Substitutions in a minibinder against a Rhodobacterales terminase

The target was a terminase from Rhodobacterales, possibly a single domain of it.

Target sequence: MTALDPALHRFLGGLAVSLDPIARFRTTMGVEPRAFQRQLLSSTASHIILMASRQLGKSTAVACVAWDGFLRGLTVVVITPTEKQAKEFLLRVKEFRDADPFAPRDIQFLKTEVSAANHKGRILAMPATDSARGFTADILCLDEAALIADDDIAAVLPLRRKVTGRLLVTSTPMWKDGDFYRWWTGPNDFEKILGHFRDCGDPELIAAIEKERDVISSQRFAREYDCIFAGGGDPLVSHATLMRATNNTEQALVL

Starting binder: MSEAEKLDKALDKLVAKAKEQNSKKVFKRTAEMFIERVEDPEVKKFLKEVYKKGKKKLEEKFAQ

Backbone model:
């Protein structure tokens, strides 16, 4: 099996990567997925809510899910707060396409869409407007959902295919209000995934993030990294008081 | 372990993964696209036989 042996290994290896989103992530990114990314990639739940610290690769894991869905012939719709974020999401999908030798040859990356003439799969990424009319999503993803207004979320939820469609809701936290907060904290059937930076398994990254306490406000750190919702229904006075006391302590740092 | 047994085990593992992930169509599409892109006729013929074995195992696994 001299000439045949390398071909066999590439064939079996290609199947392994195509069948396993975790193997796909590893191959594309050159690193093992973090625990929360692995939980997302292996989940079969119909409703998932993911809260993660900034800079841990939340959007990369979601892009892997989207690419896997595309290869399965599914329609994936990703809703973001802004057009810029939708474009950035599609760039992450492109990384997975570029690393995939079995991608359909006729793929087009358009402004808001990934499609191919001879393949059923489609990925749409767009801001939370009604521009997604006429599509039914096999996977509906609300990316940075804490930044999407409830009325805009309500307008796009019907895009999800009934019965078999999946809903994936991802964000850092914001205020103690809105659909992301209510879904994270309330009784429901969502699978909850938490990606906190202290649990990421990278001591250098953990230390770098902890140093952000010296540069940004404690309120901003809590939202962006600590996965802590900010006060929202009561007292800006209480929040403002706590932030003032914290800032006075932090003023002793340098400023 | 013979080369045939190693291949059989490798295919069983891939089929089990496809069942776990409900990815029958991905298995077939990937295998067929890989084989289509092979230029060497002898290699292509060999891989078609490997795929035939894998496809049989795949259909049996999903029928249960």
């Amino acid at each position: 099996m001299t000439a045949l042996d390398p071909a066999l290994h590439r064939f079996l290896g290609g199947l392994a990567v195509s069948l396993d989103p975790i193997a796909r992530f590893r191959t594309t990114m050159g690193v093992e997925p973090r625990a929360f990314q692995r939980q997302l990639l292996s989940s079969t739940a119909s409703h998932i809510i993911l809260m993660a610290s900034r800079q841990l690769g939340k959007s990369t894991a979601v892009a892997c899910v989207a690419w896997d869905g595309f290869l399965r012939g599914l329609t994936v719709v990703v809703i973001t707060p802004t057009e810029k974020q939708a474009k950035e999401f599609l760039l992450r999908v492109k990384e997975f396409r570029d690393a995939d030798p079995f991608a359909p040859r006729d793929i087009q990356f358009l402004k808001t869409e990934v499609s191919a003439a001879n393949h059923k799969g489609r990925i749409l990424a767009m801001p939370a407007t009604d521009s997604a009319r006429g599509f039914t999503a096999d996977i509906l993803c609300l990316d940075e959902a804490a930044l999407i207004a409830d009325d805009d979320i309500a307008a796009v939820l019907p895009l999800r295919r009934k019965v078999t469609g999946r809903l994936l809701v991802t964000s850092t936290p914001m205020w103690k209000d809105g659909d992301f907060y209510r879904w994270w904290t309330g009784p429901n059937d969502f699978e909850k995934i938490l990606g906190h930076f202290r649990d990421c398994g990278d001591p250098e990254l953990i230390a770098a993030i902890e140093k952000e306490r010296d540069v940004i406000s404690s309120q901003r750190f809590a939202r962006e990294y600590d996965c802590i919702f900010a006060g929202g229904g009561d007292p800006l006075v209480s929040h403002a008081t706590l932030m003032r006391a914290t800032n006075n302590t932090e003023q002793a740092l340098v400023l | 372990m013979s080369e045939a047994e190693k291949l059989d085990k490798a295919l069983d593992k891939l089929v089990a993964k496809a069942k776990e992930q409900n990815s029958k169509k991905v298995f077939k599409r990937t295998a067929e696209m890989f084989i289509e892109r092979v230029e060497d006729p002898e290699v292509k013929k060999f891989l078609k036989e490997v795929y035939k074995k894998g496809k049989k195992k795949l259909e049996e696994k999903f029928a249960q």

All structures, and all judgments of whether binding rose, fell or held steady, were computed rather than measured.

1. The binder substitution L14->E was predicted to be very harmful. In helix 1, the leucine had rested against target L12, L15, A16 and L19, whereas the variant could not be docked reliably. Burying a carboxylate in this nonpolar patch was probably too costly. The starting design remained the incumbent.

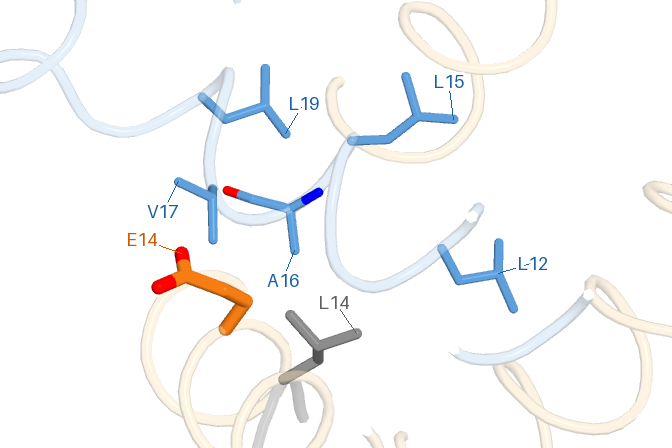
Binder L14->E near target L12, L15, A16 and L19, with the old side chain gray, the new one orange and target residues blue. These views use one predicted model apiece and draw its polar contacts as dashes; the text counts only contacts that most of the models share.

2. Together, T30->S, E42->S and F46->W were predicted to be harmless but no better, and were not kept. In helix 2, S30 preserved the hydrogen bond to target S18 and contact with F102, but lost L15. In helix 3, W46 held target L8 but not L4, and S42 gave up a marginal contact with L4. Retaining the hydroxyl at 30 may have mattered more than losing the methyl.

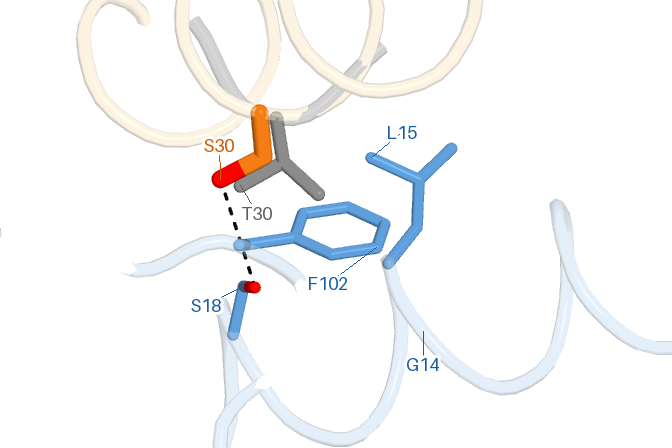
Binder T30->S beside target L15, S18 and F102.

3. The pair R29->M and F34->W was predicted to be harmful and was dropped. In helix 2, M29 traded a hydrogen bond to the target F102 backbone for nonpolar contact with L71 and P104. W34 met target R10, F11 and F102, as phenylalanine had. Binder V26 and M33 gained contacts, but F27 lost target L15. Either the missing bond or the larger ring could have been responsible.

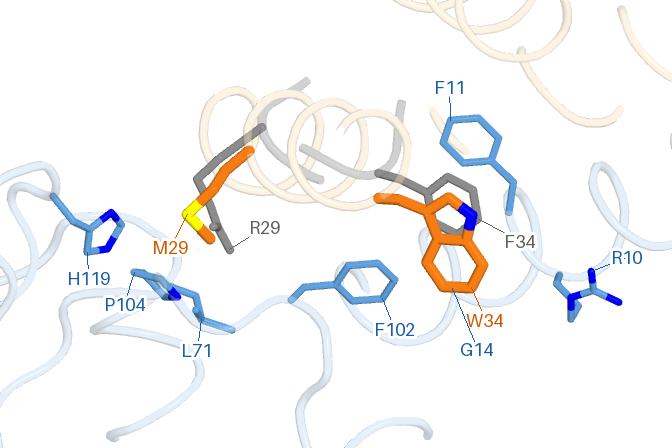
Binder F34->W and R29->M among target R10, F11, L71, F102 and P104.

4. Combining L11->A, A31->L and Y51->W proved very harmful in prediction, leaving no credible complex and the incumbent unchanged. Binder A31 had lain against target F11, while L11 and Y51 had only grazed target L12 and F11, respectively. Larger side chains may have crowded F11, or the changes may have disturbed the binder's own core.

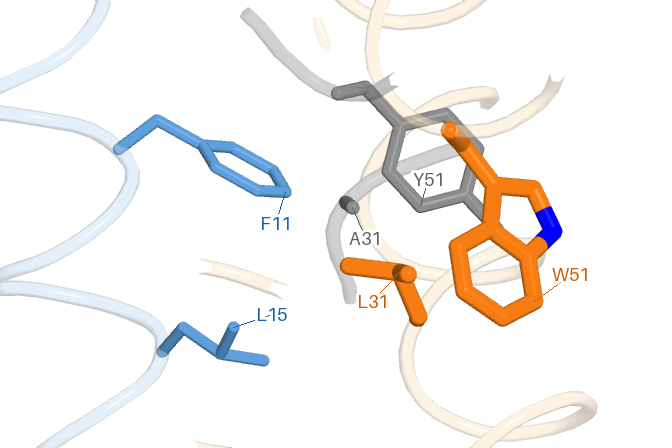
Binder A31->L and Y51->W near target F11 and L15.

5. A18->K, S23->E and F27->L were jointly predicted to be very harmful and were discarded. Binder A18 had contacted target L19, S23 had hydrogen-bonded to R72, and F27 had covered L15 and L19. The variant's placement was too uncertain to assign new contacts. A charge beside L19 or the loss of the aromatic ring could have spoiled this hydrophobic patch.

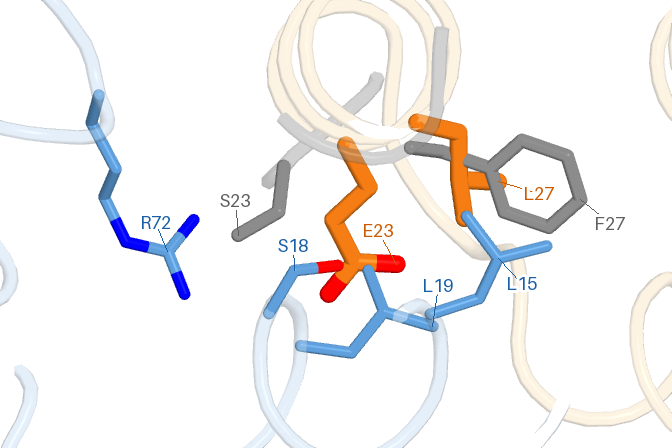
Binder F27->L and S23->E near target L15, L19 and R72.

6. N22->G was predicted to be helpful and gave a new incumbent. This residue, in the loop between helices 1 and 2, only brushed target R72 before and after. The gains lay elsewhere: binder S23 now packed against target R72, V26 reached L71, and E36 formed a salt bridge with R105. Glycine's backbone freedom may have eased the turn and let helix 2 settle.

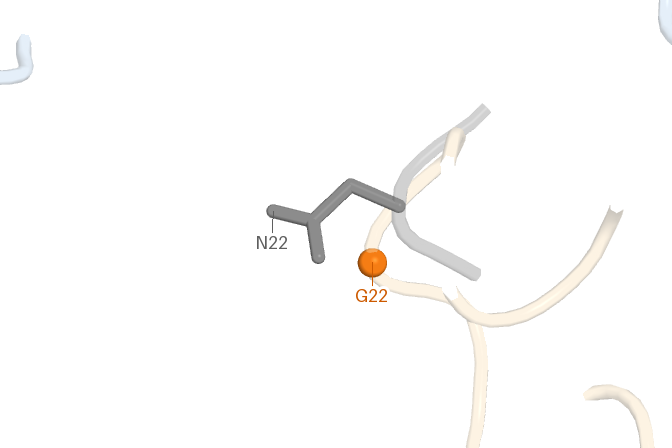
Binder N22->G, with no target residue near enough to be drawn.

7. S23->Q with T30->F was predicted to be very harmful, so the incumbent stood. Q23 still lay against target R72. F30 reached L71 but lost L15 and the hydrogen bond to S18. Binder R37 gained contacts, while K17, Q21 and V26 each lost one. Given the tolerated serine in round 2, position 30 appeared to suit a small hydroxyl side chain, although Q23 may have contributed.

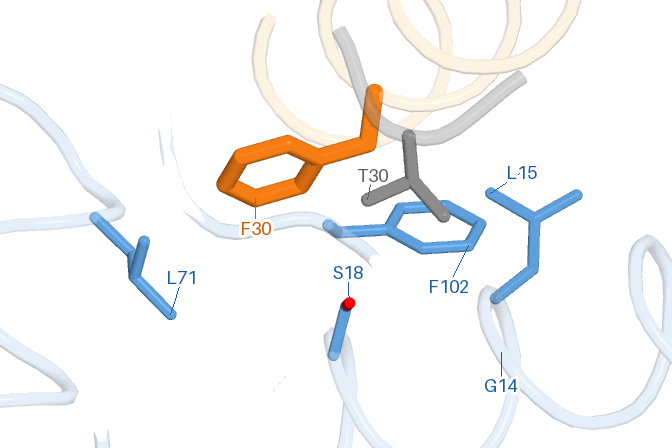
Binder T30->F among target L15, S18, L71 and F102.

8. The predictions rated Q21->R with S23->A as helpful, and both were carried forward. At the end of helix 1, R21 kept the backbone hydrogen bond to target R72, added contact with target P21 and formed a salt bridge with D68. A23 retained contact with R72. The new charge pair plausibly outweighed repulsion from R72, though the two substitutions were not separated.

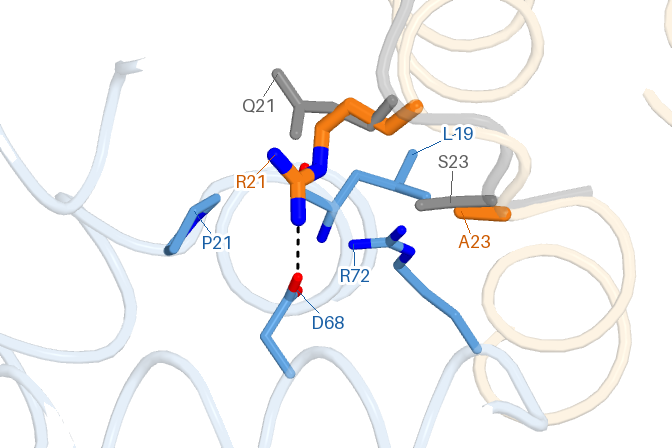
Binder Q21->R and S23->A near target P21, D68 and R72.

9. K17->N, A18->M and R29->E were predicted to be very harmful as a set and were rejected. N17 no longer reached target L19 or D20, while M18 stayed on L19. E29 merely skimmed H119, giving up hydrogen bonds to the target L71 and F102 backbones and contact with P104. Glutamate cannot donate such bonds to backbone carbonyls. Binder R21 also lost its salt bridge with target D68, so the damage was probably shared.

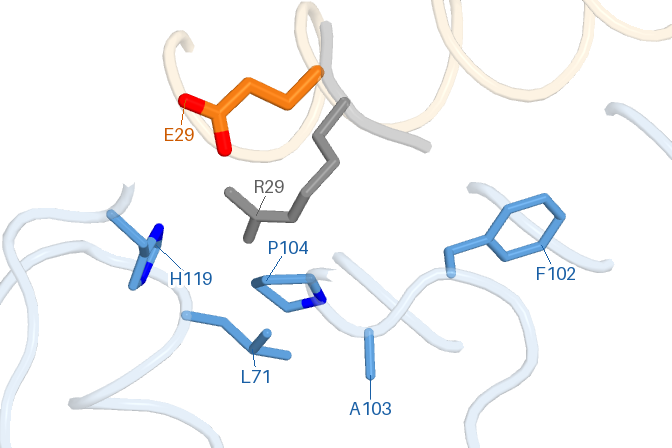
Binder R29->E near target L71, F102, P104 and H119.

10. With A31->I, M33->F and E42->R, the predicted effect was very harmful, and the incumbent stayed. Binder A31 had contacted target F11, M33 had contacted F102, and E42 had been marginal to L4. No dependable binding mode emerged for the variant. As in round 4, enlarging residue 31 coincided with this outcome, suggesting little room beside F11 without proving it.

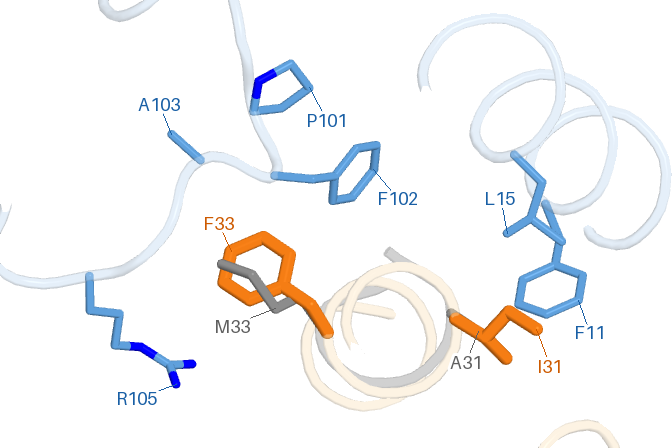
Binder M33->F and A31->I near target F11 and F102, with the variant laid onto the earlier design's pose.

11. K9->I, K25->P and V26->I were together predicted to be helpful, and this variant became the incumbent. Residue 9 stayed clear of the target, while P25 came lightly against target L71, R72 and H119. I26 occupied valine's site among S18, L19, L71 and R72. Binder K17 and A18 lost packing with target L19, and R29 lost its bond to L71. The contacts did not explain the gain, but isoleucine may have filled the site better, or proline stabilized the start of helix 2.

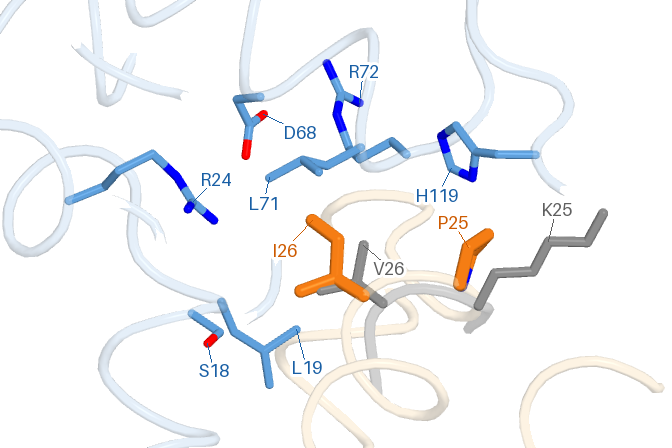
Binder V26->I and K25->P beside target S18, L19, L71 and R72.

12. I26->M, I35->M and F46->M were predicted to be very harmful and were not adopted. M26 kept the same target partners, M46 still met L4 and L8, and binder A18 regained L19. However, M35 nearly lost the contact that isoleucine had made with target F11. Flexible methionines may have fitted less snugly than the branched and aromatic residues they replaced.

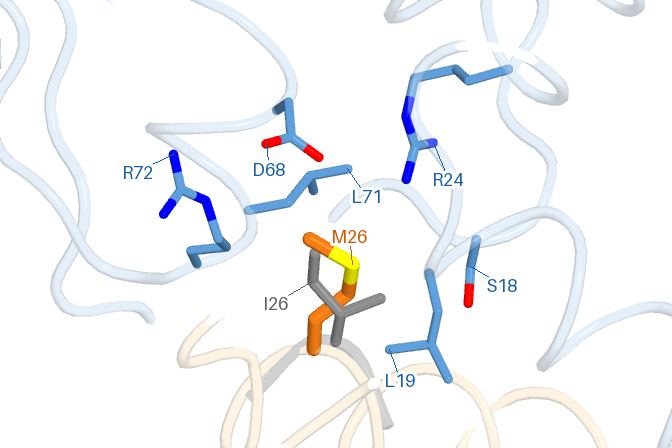
Binder I26->M among target S18, L19, L71 and R72.

13. On its own, F27->I was predicted to be very harmful and was discarded. Both side chains contacted target L15 and L19, so the partners alone did not explain the result. Considered with the leucine in round 5, it suggested that this position needed the size or flat shape of the ring.

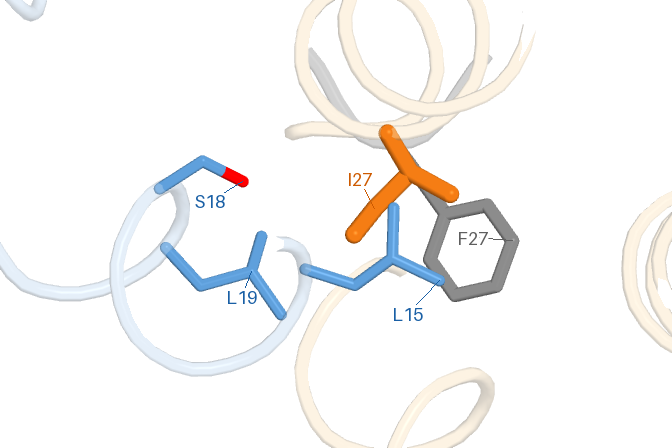
Binder F27->I beside target L15, S18 and L19.

14. K17->M was predicted to be harmless, with no clear benefit, and the incumbent was retained. In helix 1, lysine had scarcely reached target L19, whereas methionine lay against L19 and D20. Extra nonpolar contact at this apparently peripheral site seemed to count for little.

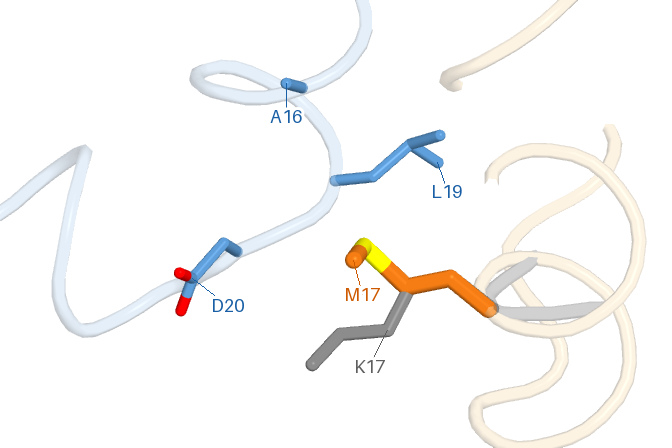
Binder K17->M near target A16, L19 and D20.

15. Introducing E36->Y and L47->Y was predicted to be harmful, and neither was kept. Y36 replaced the salt bridge to target R105 with a hydrogen bond and packing. In helix 3, Y47 kept target F11 and hydrogen-bonded to the A7 backbone, but lost L8. Binder I35 also lost target F11. The new bonds, and added contacts at binder P25 and F34, apparently did not offset these losses.

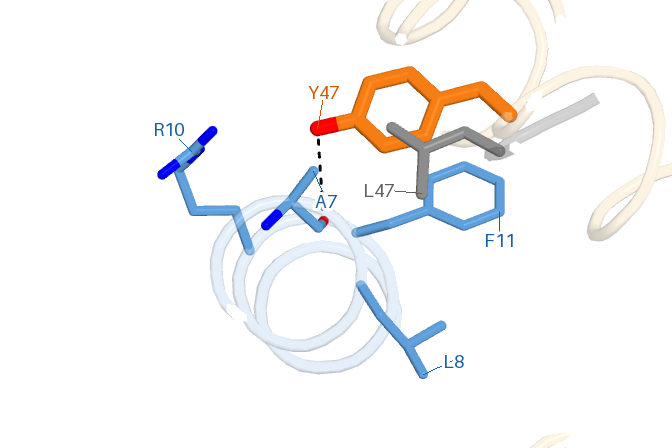
Binder L47->Y among target A7, L8, R10 and F11.

The best design was the incumbent from round 11, carrying K9->I, Q21->R, N22->G, S23->A, K25->P and V26->I. It was predicted to bind far better than the starting design, with a confidently modelled interface.

Final binder: MSEAEKLDIALDKLVAKAKERGAKPIFKRTAEMFIERVEDPEVKKFLKEVYKKGKKKLEEKFAQ

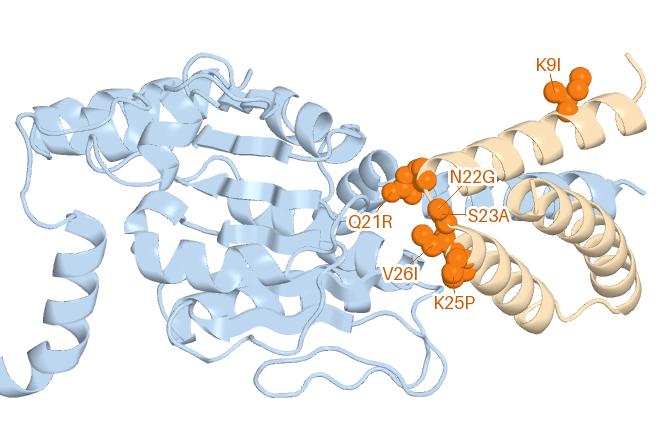
The final complex, with the target pale blue, the binder pale orange and side chains that differ from the start as orange spheres.

The predictions favored hydrophobic coverage of the target helix running from L4 to L19. The best single-substitution evidence supported leucine at binder position 14 and phenylalanine at 27, both against target L15 and L19. Binder A31, F34, I35, L47 and V50 surrounded target F11, while L7, V43 and F46 covered the L4 and L8 end. Combined substitutions suggested a branched aliphatic residue at 26, a small hydroxyl at 30 facing target S18, and alanine at 31.

Around this core, the predictions favored glycine at binder position 22 and, less certainly, arginine at 21 for target D68, arginine at 29 for hydrogen bonding near the target loops, and glutamate at 36 for target R105. They disfavored a negative charge at 14 and loss of the ring at 27. Bulk at 30 or 31 and wholesale replacement of core contacts with methionine also appeared best avoided, though these were tested only in combination.